# Tuning a nanobody against a bacterial mRNA interferase

The target is a bacterial mRNA interferase, or one domain of it: MGVVAKRFDVFLVNLDPTIGSEIQKTRPCVIVSPDEMNRYISTVIIAPMTTRGRIYPTRVICQFQGKDGQIVIDQIRTVDKSRLVKKIGQISQEEQREVLDILAEMFAE

The starting nanobody, numbered sequentially along its chain: EVQVVESGGGLVQPGGSLRLSCAASGFTGTLDSRTIAWYRQAPGNQHERVAIIYSSGRTYYPDSVKGRFTISRDNAKNTGYLQMNSLKSEDTAVYYCARIQVLPSTGRLKIYWGQGTQVTVSS

Here is the predicted structure of the unmutated complex.
């Protein structure tokens, strides 16, 4: 059993496979899938983090490791756990609650 | 040059109220970004965000201040406000206004901070 990713951990994630001599692209991402999923199946759901892009209601303003950025909830995706390179931290409790509120709102009627 | 200036801090008794103001200038070409946040920092503590209002008008508050603090803005005056009611001694901190925008030249997020205004709640 490898390391289990926990909800709200931040990982470096390989988002694109390497093609030829291309440099492998990694990006900080927040695990947003529940720990029941994270423990028992081969995939997790992630939200990418970025220092760029427009501010939308589906994005959470954050500061992570001294950088201003946002958690992009509108671009969540499922990835295989093999794409998780390294845990680099965890988002703050205020950010965690805001992520959950936005996820709930996105899928409510 | 972007400038963010807070005002309205002071000394108040527990249970009292204060209204903080956040004036901004120098947002030429990026005035569409209307996201405003308030943070606070007490000595020995990390910054805590106590309110945010997004460009859409959506607001968020942590549990520590929810129901007591209200963020608002006046877009015509390029000014944000934090109404703080039912103040407690644990609310004593320096309060900072933050303006969050996407820089048109690079597409990067930038947070512009004020210098802070002291709020002291004591009997």
């Amino acid at each position: 059993m490898g390391v289990v990713a926990k909800r709200f951990d931040v990982f470096l994630v390989n988002l694109d496979p390497t093609i030829g001599s291309e440099i492998q692209k990694t990006r900080p991402c927040v695990i947003v899938s529940p720990d029941e999923m994270n423990r028992y199946i081969s995939t997790v759901i992630i939200a990418p983090m970025t220092t760029r892009g427009r501010i939308y209601p589906t994005r959470v303003i954050c500061q992570f490791q001294g950088k201003d950025g946002q958690i992009v909830i509108d671009q969540i995706r499922t990835v295989d756990k093999s794409r998780l390179v390294k845990k680099i931290g965890q988002i703050s409790q205020e950010e965690q609650r805001e992520v959950l509120d936005i996820l709930a709102e996105m899928f409510a009627e | 040059e972007v400038q963010v200036v807070e005002s309205g801090g002071g000394l108040v008794q527990p249970g009292g109220s204060l209204r903080l103001s956040c004036a901004a200038s120098g947002f030429t070409g990026t005035l569409d970004s209307r996201t405003i946040a308030w943070y606070r920092q007490a000595p020995g503590n990390q910054h805590e965000r106590v309110a945010i209002i997004y460009s859409s008008g959506r607001t968020y508050y942590p549990d520590s201040v929810k129901g007591r603090f209200t963020i608002s803005r006046d877009n015509a005056k390029n000014t944000g406000y934090l109404q703080m009611n039912s103040l407690k001694s644990e609310d004593t901190a320096v309060y900072y206004c933050a303006r969050i925008q996407v820089l048109p030249s690079t597409g990067r997020l930038k947070i512009y901070w004020g210098q802070g205004t002291q709020v002291t709640v004591s009997s």

All structures and binding effects here are predicted by computation rather than measured in a lab.

## The CDR1 loop and the CDR2 tyrosine

The first step is Leu31Asp in the nanobody's CDR1, where the leucine has no steady contact with the target. Predicted affinity improves on the starting design, making this variant the current lead. Asp31 has no steady contact either, so the contacts don't explain the gain.

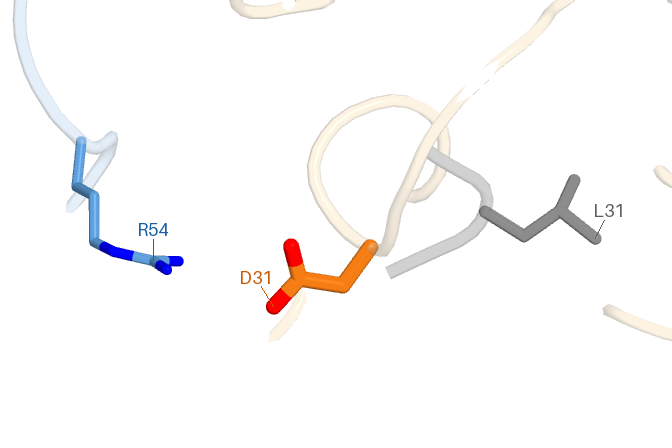
Leu31Asp near target Arg54, with the old side chain in gray, the new one in orange and the target in blue. Dashes in these pictures mark polar contacts in a single prediction; some don't hold up in repeat predictions, and the text doesn't count them.

Tyr54Thr changes a CDR2 residue that rests against the target's Ile55, Tyr56 and Pro57. Binding is expected to fall sharply relative to the current lead. No reliable binding pose emerges, perhaps because threonine cannot reproduce tyrosine's fit against this loop.

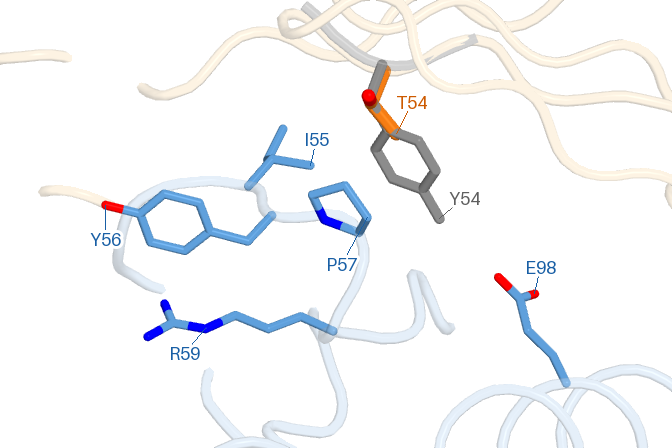
Tyr54Thr laid onto the lead's pose, with target Ile55, Tyr56 and Pro57.

## Position 109 and the CDR2 contacts

In CDR3, Leu109Ile alters a residue that forms a backbone-to-backbone hydrogen bond with target Thr51 and touches Ile55, Asp68, Gly69 and Gln70. The new sequence is predicted to bind more tightly and becomes the lead. Ile109 keeps the bond and the Gly69 and Gln70 contacts, while its other packing moves to Thr51 and Arg52. Side chains that branch at the beta carbon favor an extended backbone, which may steady the pairing with Thr51.

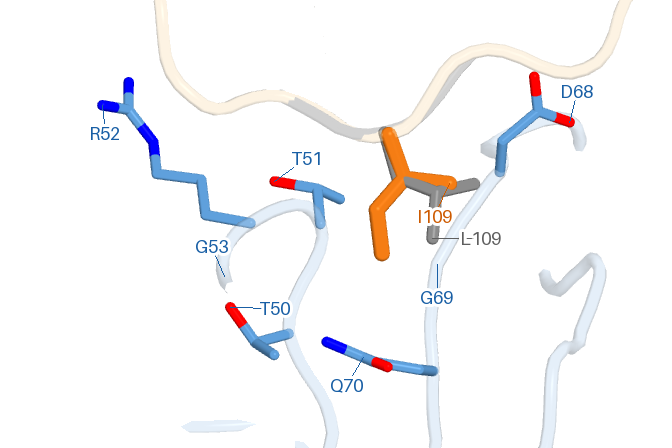
Leu109Ile among target Thr51, Arg52, Gly69 and Gln70.

Tyr54Phe removes the hydroxyl from the binder ring lying on target Ile55, Tyr56 and Pro57. This binder is predicted to stick far worse than the current lead, and it has no convincing pose. An aromatic ring alone is apparently not enough. Tyr54 hydrogen-bonds to target Glu98 in the starting design, but that bond isn't seen in the lead, so the hydroxyl's role is uncertain.

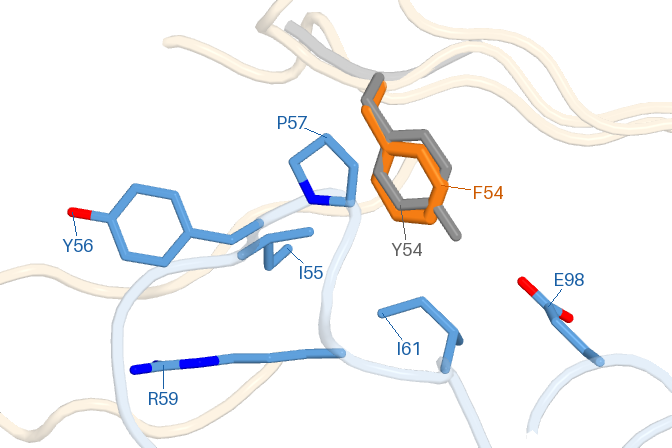
Tyr54Phe laid onto the lead's pose, with target Ile55, Tyr56, Pro57 and Glu98.

Arg58Phe replaces a CDR2 arginine that leans on target Pro57 and forms a salt bridge with Glu105. Computed affinity is roughly conserved, and the lead keeps its arginine. Phe58 still touches Pro57 but loses the salt bridge, while another appears between binder Glu48 and target Arg97. The loss and the gain may offset each other.

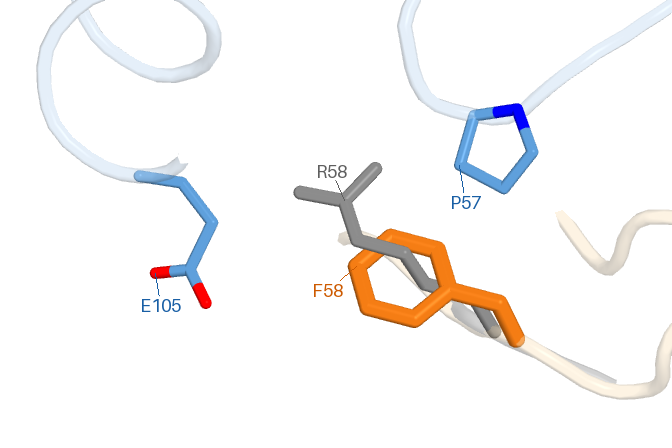
Arg58Phe beside target Pro57 and Glu105.

## Along the CDR3 backbone

Ile109Trp changes the binder residue that bonds to the backbone of target Thr51 and nestles against Thr51, Arg52, Gly69 and Gln70. With tryptophan, the modelled hold is less firm than the lead's. The nanobody docks differently, with Trp109 against target Thr58, Ile102, Glu105 and Met106. The bulky ring probably doesn't fit the original site.

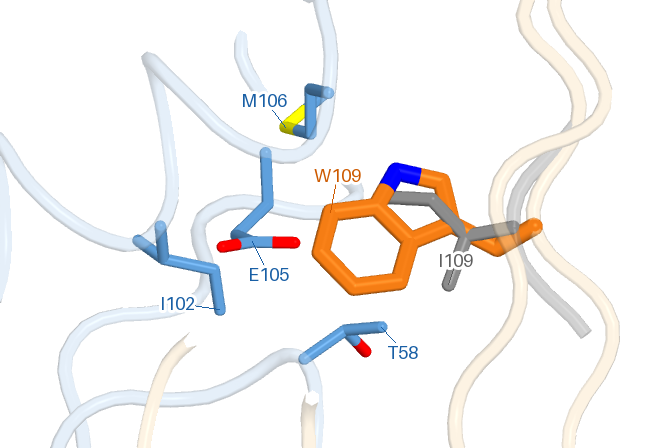
Ile109Trp with target Thr58, Ile102, Glu105 and Met106, the old binder laid onto the new pose.

Ile109His puts a smaller, more polar ring in place of the same isoleucine, between the target's Thr51 loop and Gln70 strand. The prediction is a steep decline from the current lead. The pose shifts, leaving His109 on target Thr58. Binder Tyr54 trades the target's Tyr56 and Pro57 for Glu98, and binder Arg58 also leaves Pro57. A poor fit in CDR3 seems able to unsettle CDR2 as well.

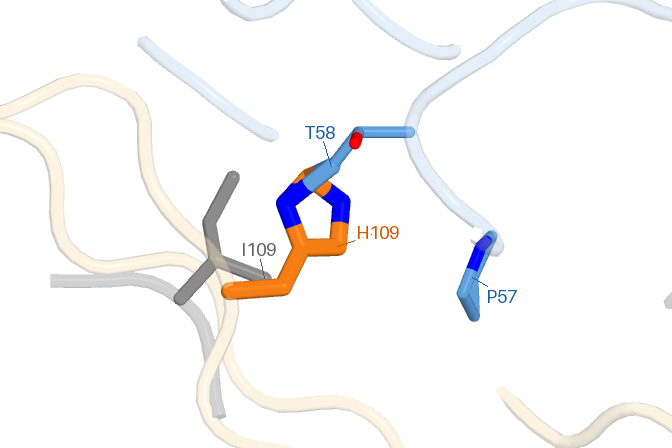
Ile109His with target Pro57 and Thr58, the old binder laid onto the new pose.

Gly107Lys adds a long, positive side chain where the binder's backbone hydrogen-bonds to that of target Gly53. Binding is expected to drop far below the lead's. The nanobody adopts another pose, in which Lys107 touches target Met106 and bonds to its backbone. Repulsion is a plausible cause, since the target's Arg52 and Arg54 flank Gly53.

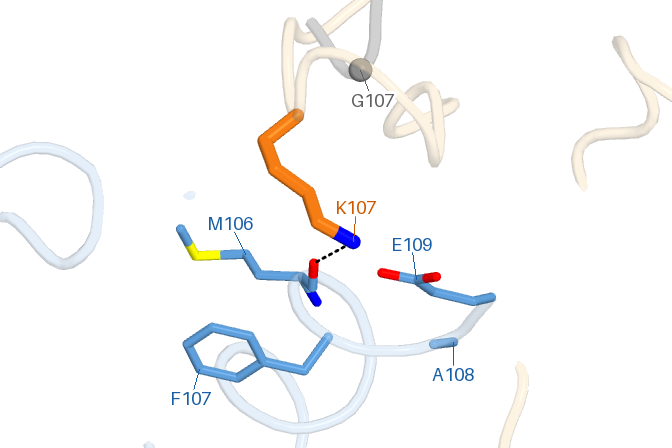
Gly107Lys with target Met106 through Glu109, the old binder laid onto the new pose.

Gly107Glu puts the opposite charge on that same backbone partner of target Gly53. This sequence is predicted to bind about as tightly as the lead, which retains glycine. Glu107 preserves the backbone bond and adds no contact. Glycine therefore seems dispensable, which supports the idea that lysine's trouble is its charge.

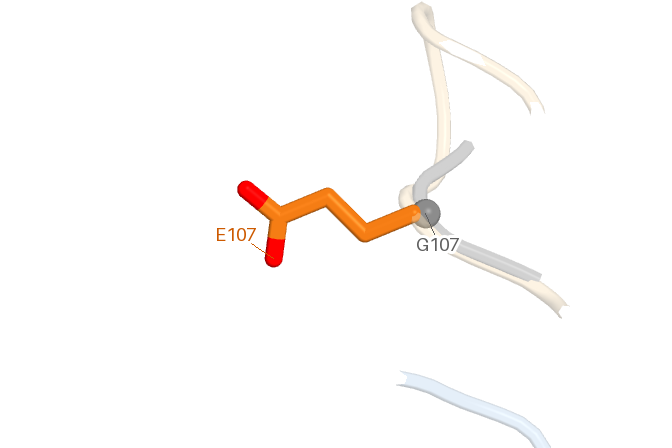
Gly107Glu, with no target residue close enough to be drawn.

Next door, Thr106Ser trims a methyl group from a binder residue whose backbone hydrogen-bonds to target Arg52. The variant is predicted to stick about as well as the current lead and is not carried forward. The bond survives, and binder Ile100 picks up a contact with target Ile61. A bond made through the backbone probably has little need of the methyl.

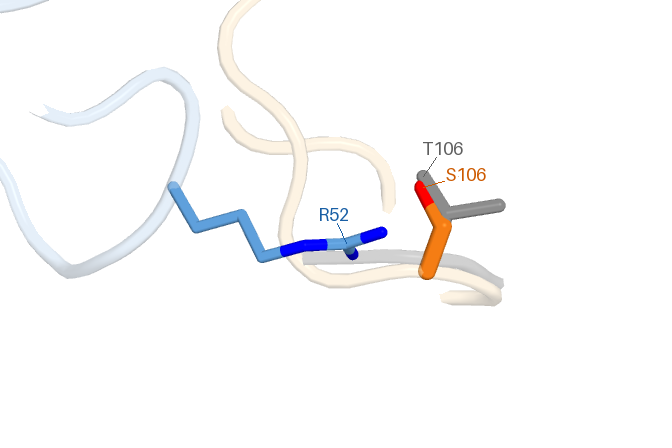
Thr106Ser next to target Arg52.

## Facing the target's Pro57 loop and Asp68 strand

Tyr54Leu offers target Ile55, Tyr56 and Pro57 an aliphatic side chain in place of the binder's ring. Predicted affinity is badly compromised relative to the lead, and no pose can be assigned with confidence. Hydrophobicity alone does not appear to satisfy this patch.

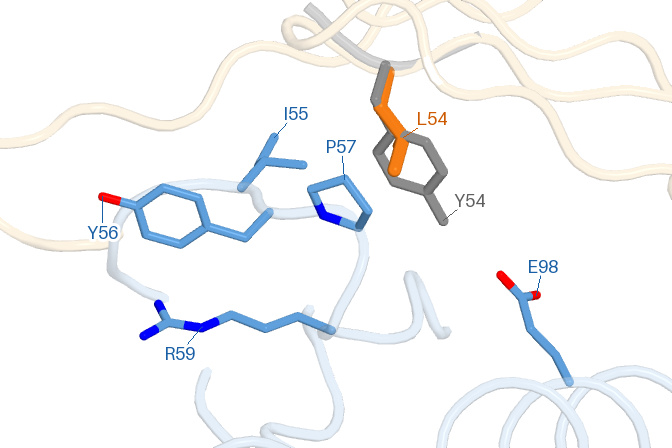
Tyr54Leu laid onto the lead's pose, with target Ile55, Tyr56 and Pro57.

Ile111Asn changes a CDR3 residue that lies against target Asp68 and hydrogen-bonds to it through the binder's backbone. With asparagine, the computed hold is far less firm than the lead's. The nanobody settles into a different pose, with Asn111 on target Tyr56. The two side chains are similar in size, so the loss of nonpolar character or beta branching is the likelier cause.

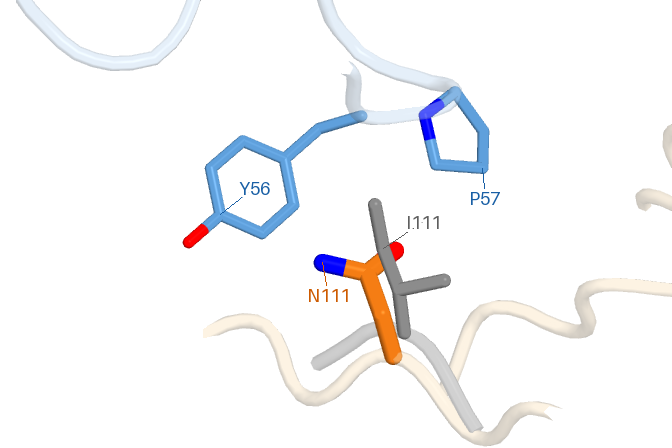
Ile111Asn with target Tyr56 and Pro57, the old binder laid onto the new pose.

## Facing the target's acidic helix

In CDR2, Tyr60Arg replaces a tyrosine that touches target Glu98 and Asp101 and hydrogen-bonds to the latter. Predicted affinity improves, and the mutation joins Leu31Asp and Leu109Ile in the current lead. Arg60 forms a salt bridge with target Glu105, lies against Ile102 and hydrogen-bonds to the backbone of Pro57. Arginine likely suits this spot because it complements the helix's negative charge and can also reach the neighboring loop. Binder Ile100 gains the contact with target Ile61 too, though that came with no predicted benefit in Thr106Ser.

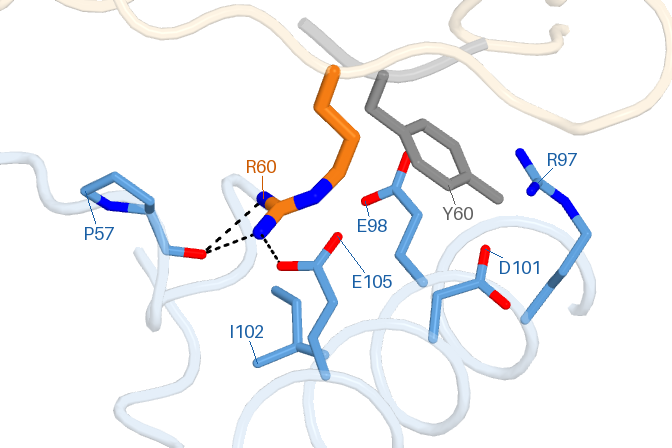
Tyr60Arg among target Pro57, Glu98, Asp101, Ile102 and Glu105.

## The packing side chains of CDR3 and CDR2

Ile111Ser puts a small, polar residue where the binder's isoleucine rests on target Asp68 and bonds to it through the backbone. Binding is expected to decrease relative to the current lead. Ser111 keeps the backbone bond and adds a side-chain hydrogen bond to Asp68, but the packing there is gone. Binder Ile109 also loses a contact with target Ile55 that it makes in this lead. The added bond, which must compete with water, probably cannot repay the lost packing.

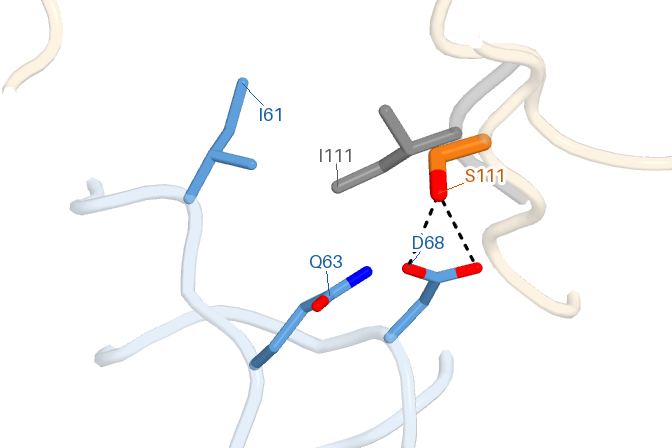
Ile111Ser near target Ile61, Gln63 and Asp68.

Ile109Val removes one carbon from the binder residue that pairs with target Thr51 and now touches Thr51, Arg52, Ile55, Gly69 and Gln70. The sequence is predicted to bind with much the same tightness, and isoleucine stays in the lead. Val109 keeps everything but the Gln70 contact. Valine is also beta-branched, which suggests that this shape matters more than the extra carbon.

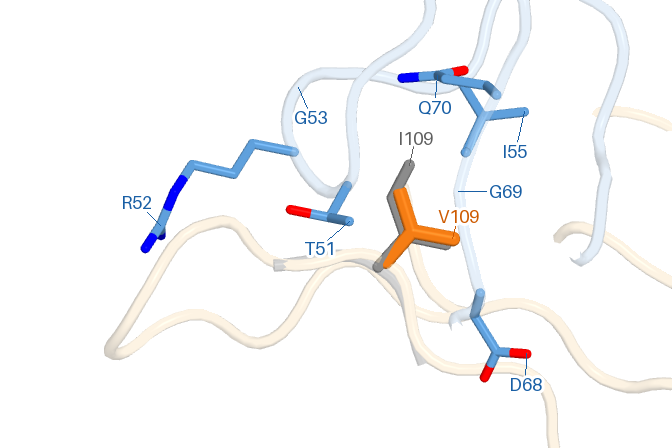
Ile109Val among target Thr51, Arg52, Ile55, Gly69 and Gln70.

Tyr54Arg swaps the binder ring on target Ile55, Tyr56 and Pro57 for a flexible, charged chain. This binder is predicted to stick far worse than the current lead. Arg54 hydrogen-bonds to the backbones of target Tyr56 and Arg59, but its packing is limited to Pro57. Binder Arg60 loses its bond to Pro57 and gains a salt bridge with target Asp101, while binder Arg49 reaches target Glu94. The new contacts seem a poor substitute for tyrosine's fit along the loop.

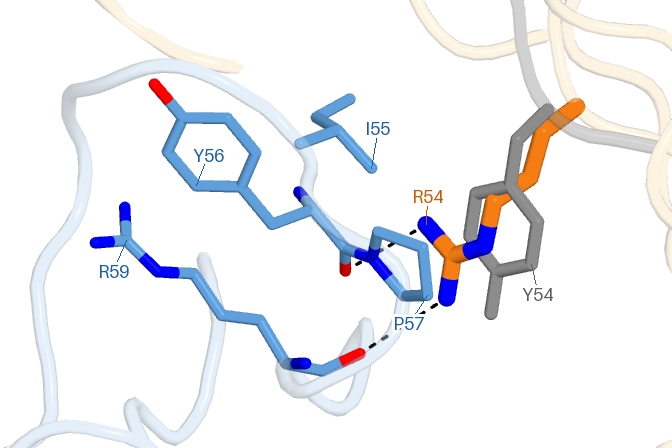
Tyr54Arg beside target Ile55, Tyr56, Pro57 and Arg59.

Ile109Tyr brings a phenol ring to the binder position that pairs with target Thr51 and also meets Arg52, Ile55, Gly69 and Gln70. With tyrosine, the predicted hold is far weaker than the lead's, and no dependable pose is found. As with tryptophan and histidine, a flat ring appears ill suited to this site.

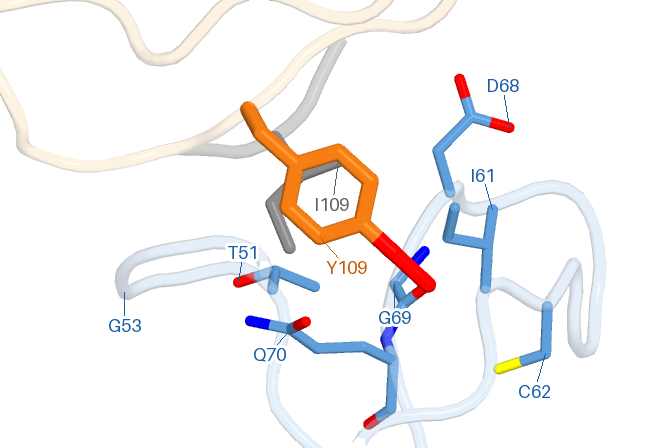
Ile109Tyr with target Thr51, Gly53, Ile61, Asp68, Gly69 and Gln70.

## The whole interface

The best design overall is Leu31Asp + Tyr60Arg + Leu109Ile. It is predicted to bind far better than the starting nanobody, with moderate confidence in the modelled interface.

Its sequence: EVQVVESGGGLVQPGGSLRLSCAASGFTGTDDSRTIAWYRQAPGNQHERVAIIYSSGRTRYPDSVKGRFTISRDNAKNTGYLQMNSLKSEDTAVYYCARIQVLPSTGRIKIYWGQGTQVTVSS

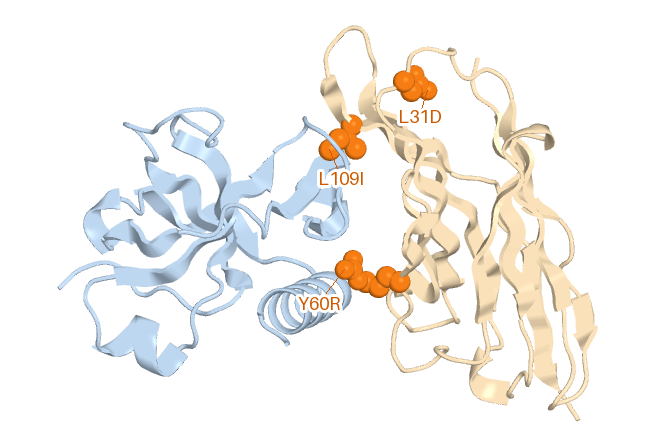
The final complex, with the target in pale blue, the binder in pale orange and the Leu31Asp + Tyr60Arg + Leu109Ile side chains as orange spheres.

The predictions favor a binder that grips the target's Thr51 to Pro57 loop with both CDR3 and CDR2. In CDR3, the backbone at positions 106, 107, 109 and 111 bonds to target Arg52, Gly53, Thr51 and Asp68, while binder Ile100 and Val102 cover target Ile55. Position 109 does best with a compact, beta-branched isoleucine or valine, and 111 with isoleucine. Serine at 106 and glutamate at 107 are each tolerated.

In CDR2, the predictions strongly favor tyrosine at 54, where even phenylalanine falls far short. Arginine is preferred at 60, joining binder Arg49 and Arg58 in salt bridges with the acidic helix, although 58 also accepts phenylalanine. In CDR1, aspartate is favored over leucine at 31, for reasons that remain unclear.

The changes to avoid, by these predictions, are replacing the binder's Tyr54 and introducing a ring at 109, lysine at 107 or a small polar side chain at 111.